# A nanobody against a bacterial GYD family protein

## The starting design and how it sits

The starting design is a 120-residue nanobody (VHH) set against a helix and a neighbouring strand of a bacterial GYD family protein. All structures and binding effects described here are inferred by computation, and none has been observed experimentally.

Target: MPIYASFLKTTAEGNKDIRKSRERFEHGKKNVEQAGGKILSAYYIVSRGEYLIVAEFPNEDSRVKSMVNTLQHGTVSYEVYKALPVDEFFNLVEK

Starting design: EVQLVESGGGLVQPGGSLRLSCTTSTSNISGYIMGWYRQAPGKQRELVASILSDGRTIYADSMKGRFTISRDNARNTVFLEMNNLTTEDTAVYYCNAIRMRGNRVEGVYWGQGTQVTVSS

The predicted pose of the binder on its target:
Amino acid sequence: MPIYASFLKTTAEGNKDIRKSRERFEHGKKNVEQAGGKILSAYYIVSRGEYLIVAEFPNEDSRVKSMVNTLQHGTVSYEVYKALPVDEFFNLVEK
Amino acid sequence: EVQLVESGGGLVQPGGSLRLSCTTSTSNISGYIMGWYRQAPGKQRELVASILSDGRTIYADSMKGRFTISRDNARNTVFLEMNNLTTEDTAVYYCNAIRMRGNRVEGVYWGQGTQVTVSS
């Protein structure tokens, strides 16, 4: 299953109520799961003020479905990159 | 700023069809992900369908087969063809546009919505 690293930063609108951050995260997690994906790890990057979410999805269209559902609230910005587990990358270049 | 205007909503009997249109004041929607969402009374807004800039379509599982999203980039218009409607399809339908620059979402824009009511 393809893996993606997504960076999500709270917009000015989202910052008006940062106490809802857990609620927003859980809603985003449900969007990932409803699209057939799974969050593999999640971090808040303190110096950048943004989330790093690593998730897997069945395909790119499933990822886009999750993205559009998450973006509808206008509380976060979004940037996404396809990723490989480092061991997969090592296997590719070693063969 | 992108302004989105929905039209084509109204009252329809169960089993009927409607075609929603969404037109933008932006001169060019070709670079946008366009979509339709709906919100029924007392429920959260949910995705109905999206159409990517390259024409690929994404549907919510419950809409697959009954609803068709399409785009006419020359007229800056996106459509939602809704068939075999039931009372459960009663909602305000919203048009949405997402602008991408490379890997980054640059903007998310919403229309004011059009009411669809399915009632006998």

Numbering runs sequentially along each chain and follows no antibody scheme. Mutations are always in the binder, and the residues they contact belong to the target.

Along the helix, binder I58 covers target D61, V64 and K65, while binder Y37, L47, I98 and W110 gather around target V68, L71 and Q72. Binder R56 forms a salt bridge with target D61, and the binder's own D61 forms one with target K65. In CDR3, N103 and V105 make backbone hydrogen bonds to the target strand at V80 and Y78, and R104 pairs with target E79.

Each round mutates the working design, the best so far, and is compared with it.

## CDR2 and CDR3 across helix and strand

Round 1 combines R56→L/I98→R/R104→N. Both arginines form salt bridges, with D61 and E79, and I98 packs against V68 and L71. The variant ranks far lower and is dropped. No reliable pose emerges, plausibly because two ion pairs vanish while a charge enters a hydrophobic patch.

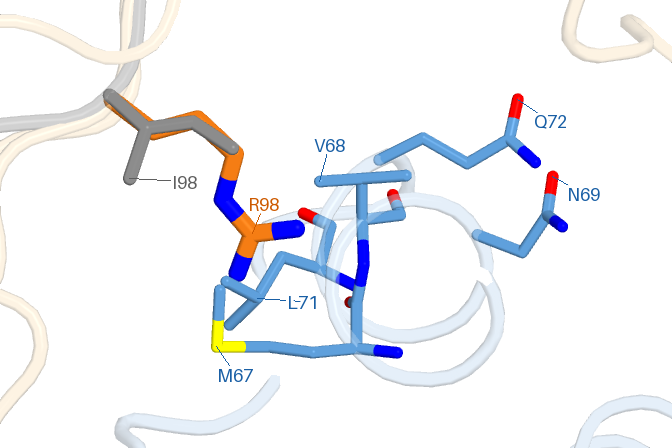
I98→R laid onto the earlier pose near target V68, L71 and Q72, with the old side chain gray, the new one orange and target residues blue. Each close-up shows one of several predicted models, with close polar atoms joined by dashes; a bond that most other predictions lack is treated as absent in the text.

Round 2 tries I98→F/N103→D, changing the residue on V68 and L71 and the one against V80 and Y81. Computed binding goes down, so the starting design stays. The pose is uncertain, but the ring may be too bulky, or the aspartate may be repelled by nearby target E79.

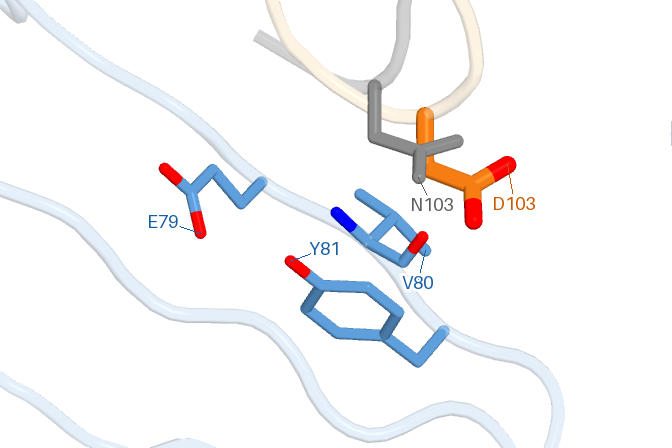
N103→D beside target E79, V80 and Y81.

In round 3, R56→H/V105→T replaces the salt-bridge partner of target D61 and a valine resting on L71 and Y78. The pair is expected to enhance affinity and becomes the working design. H56 hydrogen-bonds to D61. T105 keeps the L71 contact and backbone pairing, and adds hydrogen bonds to S77 and the Y78 backbone. Binder R104 gains a salt bridge with target E50 but nears target R48, and binder N103 loses its backbone pairing with V80. Threonine may suit the strand edge by adding a hydroxyl to valine's shape, though neither mutation is tested alone.

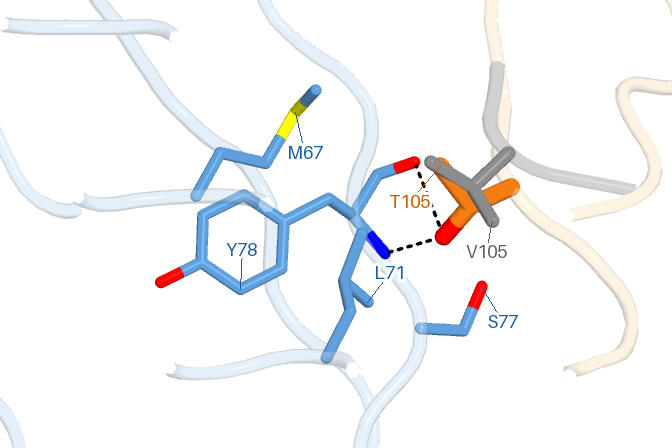
V105→T with target M67, L71, S77 and Y78.

Round 4 makes L52→F/I58→L/I98→H. L52 only grazes V64, I58 covers D61, V64 and K65, and I98 lies on V68 and L71. The set is predicted to destabilize the complex and is discarded. F52 reaches V64 and M67, and L58 keeps the same partners, but H98 loses V68 and binder T105 loses its added hydrogen bonds. Those losses may outweigh the new packing.

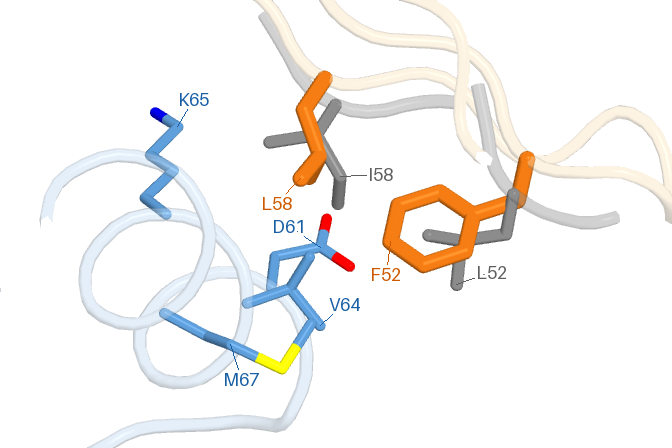
I58→L and L52→F with target D61, V64, K65 and M67.

## Around CDR2 and the helix

Round 5 tests T57→A alone, at a position with no steady target contact. Computed binding goes up, and A57 is carried forward. The alanine makes no steady contact either. Binder R104 no longer lies close to the like-charged target R48, but the contacts do not explain how this distant mutation helps.

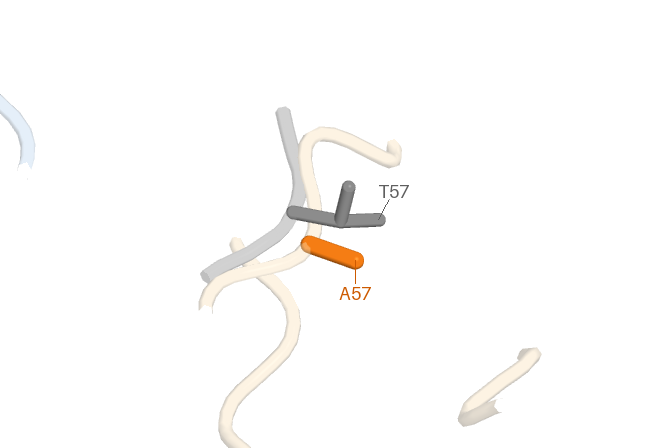
T57→A, with no target residue close enough to draw.

Round 6 brings I58→T/T105→Y, altering the cover over D61, V64 and K65 and the threonine at L71 and Y78. The variant ranks about level, leaving the working design in place. T58 trades V64 packing for a hydrogen bond to D61. Y105 keeps the backbone pairing and reaches M67, but gives up the side-chain bond to Y78. Gains and losses may cancel.

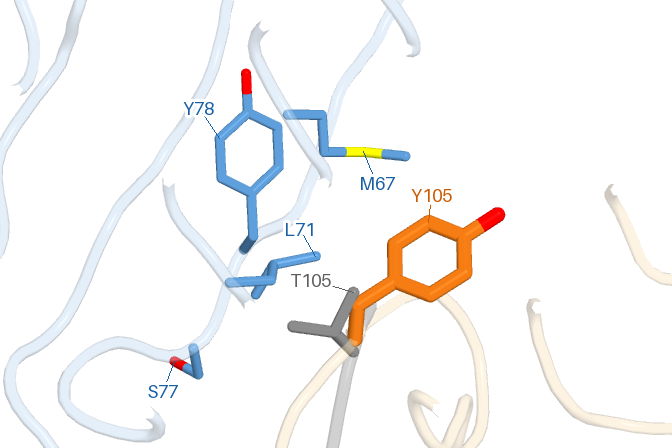
T105→Y with target M67, L71, S77 and Y78.

## CDR3 beside the strand

Round 7 is R104→L/V108→I. R104 bridges E50 and E79 and hydrogen-bonds to S77, while V108 touches L71 and G74. This pair is expected to reduce affinity and is not kept. I108 packs on L71 and Q72, but L104 only brushes Y78 and E79. The missing salt bridges are the likely cost.

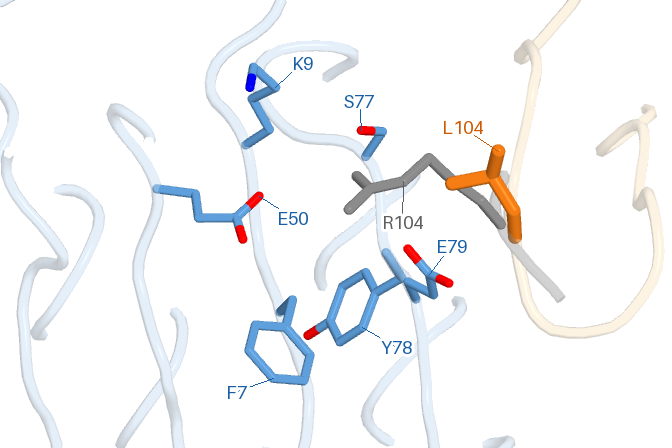
R104→L near target E50, S77, Y78 and E79.

For round 8, I33→V/Y59→V/N103→I changes a residue skimming M67 and V68, one whose backbone bonds to K65, and one bonded to the V80 backbone. Computed binding drops sharply, and the set is rejected. V33 and V59 hardly reach the target, and I103 packs on E79 and Y81 without bonding to V80. Losing hydrogen bonds at both helix and strand probably contributes.

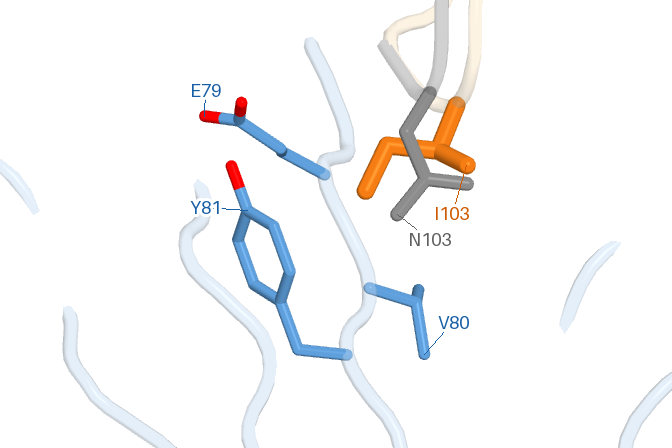
N103→I beside target E79, V80 and Y81.

Round 9 puts I98→P/N103→I/R104→I into CDR3, where the old residues meet V68 and L71, the V80 backbone, and E50, S77 and E79, respectively. The variant ranks far lower and is set aside, with no dependable pose. Two polar anchors are removed, and proline may also distort the loop.

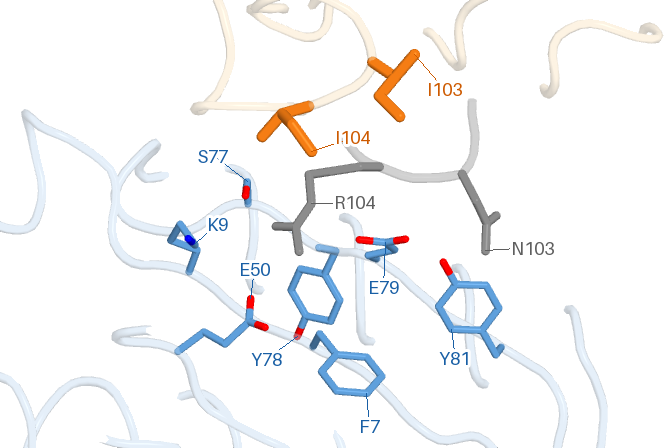
R104→I and N103→I laid onto the earlier pose near target E50, S77, E79 and Y81.

Round 10 applies L52→S/H56→Y/V108→A to residues that graze V64, bond to D61, and pack on L71 and G74, respectively. The mutations are predicted to destabilize the complex and go no further. Y56 still bonds to D61 and adds E60, but S52 has no steady contact and A108 packs only on Q72. Binder R45 and N103 lose hydrogen bonds to Q72 and V80, which, with less cover on L71, may explain the decline.

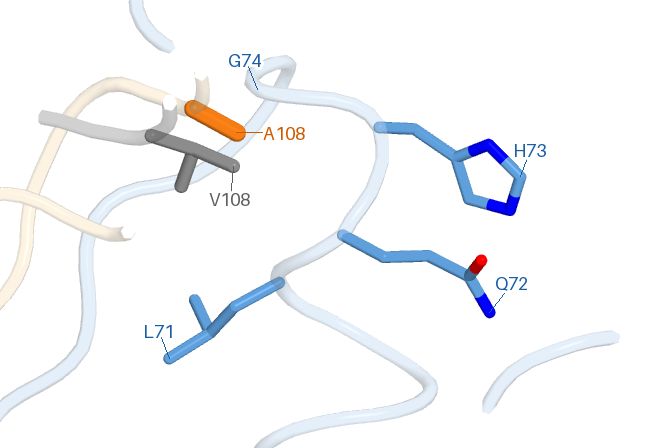
V108→A near target L71, Q72, H73 and G74.

Round 11 tries Y59→F/R104→K, at the backbone bond to K65 and the bridges to E50 and E79. Computed binding holds roughly steady, and the working design stands. F59 keeps its bond, which needs no side-chain hydroxyl. K104 packs on E79 without salt bridges, while binder N103 regains backbone pairing with V80. Positive charge near the glutamates may matter more than a particular bridge.

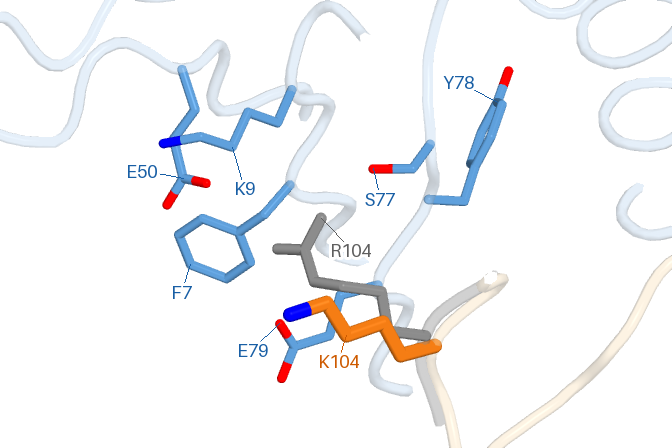
R104→K near target E50, S77, Y78 and E79.

## The helix patch and the interface rim

Round 12 introduces I33→L/S50→T/G55→Q. I33 skims M67 and V68, S50 skims V68, and G55 has no steady contact. The trio ranks higher and is adopted. L33 and T50 now lightly touch V64 too, Q55 stays clear, and binder N103 pairs with the V80 backbone and packs on Y81. A snugger fit is plausible, though no single mutation can be credited.

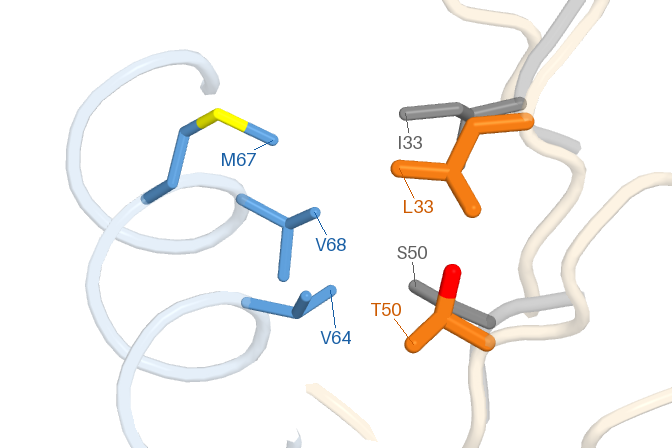
I33→L and S50→T facing target V64, M67 and V68.

Round 13 makes M34→L, in a CDR1 residue without steady target contact. Predicted affinity is essentially unchanged, so M34 stays. The leucine also misses the target, consistent with a conservative swap outside the interface.

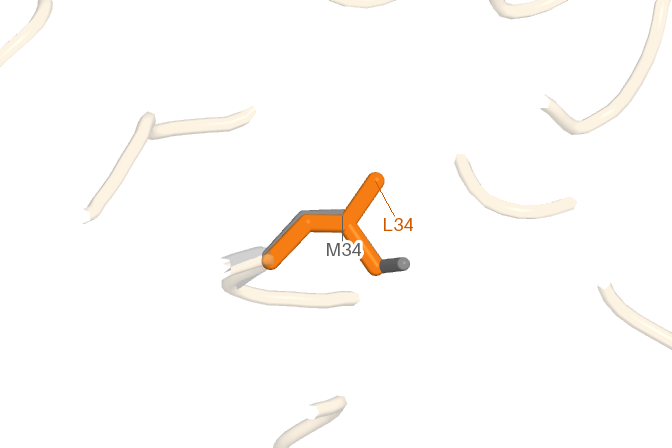
M34→L, with no target residue near enough to show.

In round 14, I58→K changes the side chain lying across D61, V64 and K65. It is expected to reduce affinity greatly and is discarded. No trustworthy pose results. Although lysine could pair with target D61, it probably brings an unwelcome charge against V64 and K65, where neutral threonine appears tolerable.

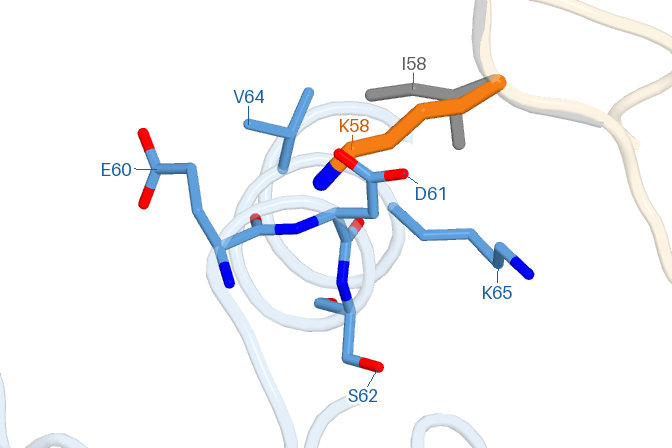
I58→K laid onto the earlier pose near target D61, V64 and K65.

Round 15 pairs L52→N/E106→L, at two positions that now lack steady contacts. The pair is predicted to stabilize the complex and enters the working design. Neither new residue engages the target steadily, but binder T50 now packs on V68 and T105 on M67, while N103 leaves Y81. Any benefit appears indirect.

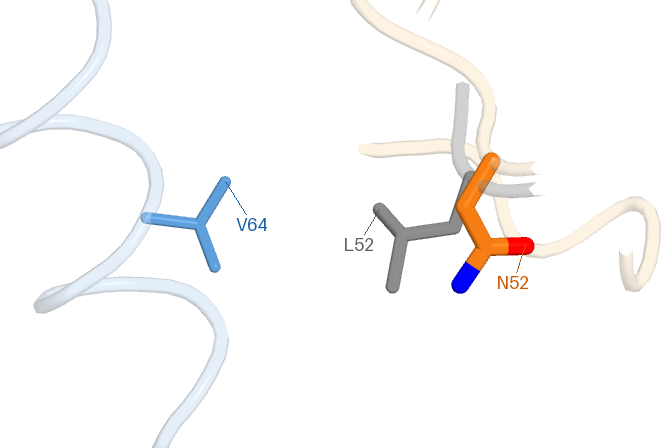
L52→N near target V64.

Round 16 tests L33→H/R104→N, replacing a light contact with V64, M67 and V68 and the salt bridge to E79. Computed binding falls steeply, and neither is retained. The pose is unresolved; added polarity by the hydrophobic patch and the lost positive charge are both possible causes.

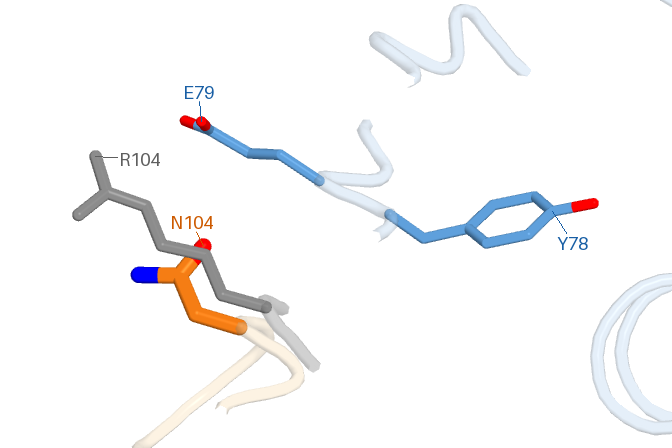
R104→N laid onto the earlier pose beside target Y78 and E79.

## The final complex

The best design comes from round 15 and carries I33→L/S50→T/L52→N/G55→Q/R56→H/T57→A/V105→T/E106→L. It ranks far higher than the start, with a confidently predicted interface.

Final design: EVQLVESGGGLVQPGGSLRLSCTTSTSNISGYLMGWYRQAPGKQRELVATINSDQHAIYADSMKGRFTISRDNARNTVFLEMNNLTTEDTAVYYCNAIRMRGNRTLGVYWGQGTQVTVSS

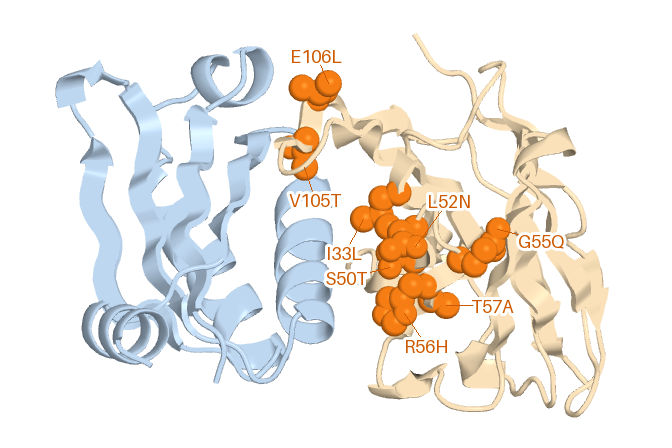
The whole final complex, target pale blue and binder pale orange, with side chains that differ from the start as orange spheres.

## What the target wants

On the helix, the predictions favor uncharged, mostly aliphatic cover for target V64, M67, V68 and L71, supplied by binder L47, T50, I58, I98, T105 and V108. Polar partners surround this patch: binder H56 for target D61, binder D61 and the Y59 backbone for target K65, and binder R45 and W110 for target Q72.

On the strand, they favor backbone pairing with target Y78 and V80, supported by side-chain hydrogen bonds from binder T105 and N103, and a positive residue at binder 104 facing target E79.

The clearest thing to avoid is lysine at binder 58. Every variant that replaces I98 or N103, or neutralizes position 104, also ranks lower, although each carries other mutations that may share the blame.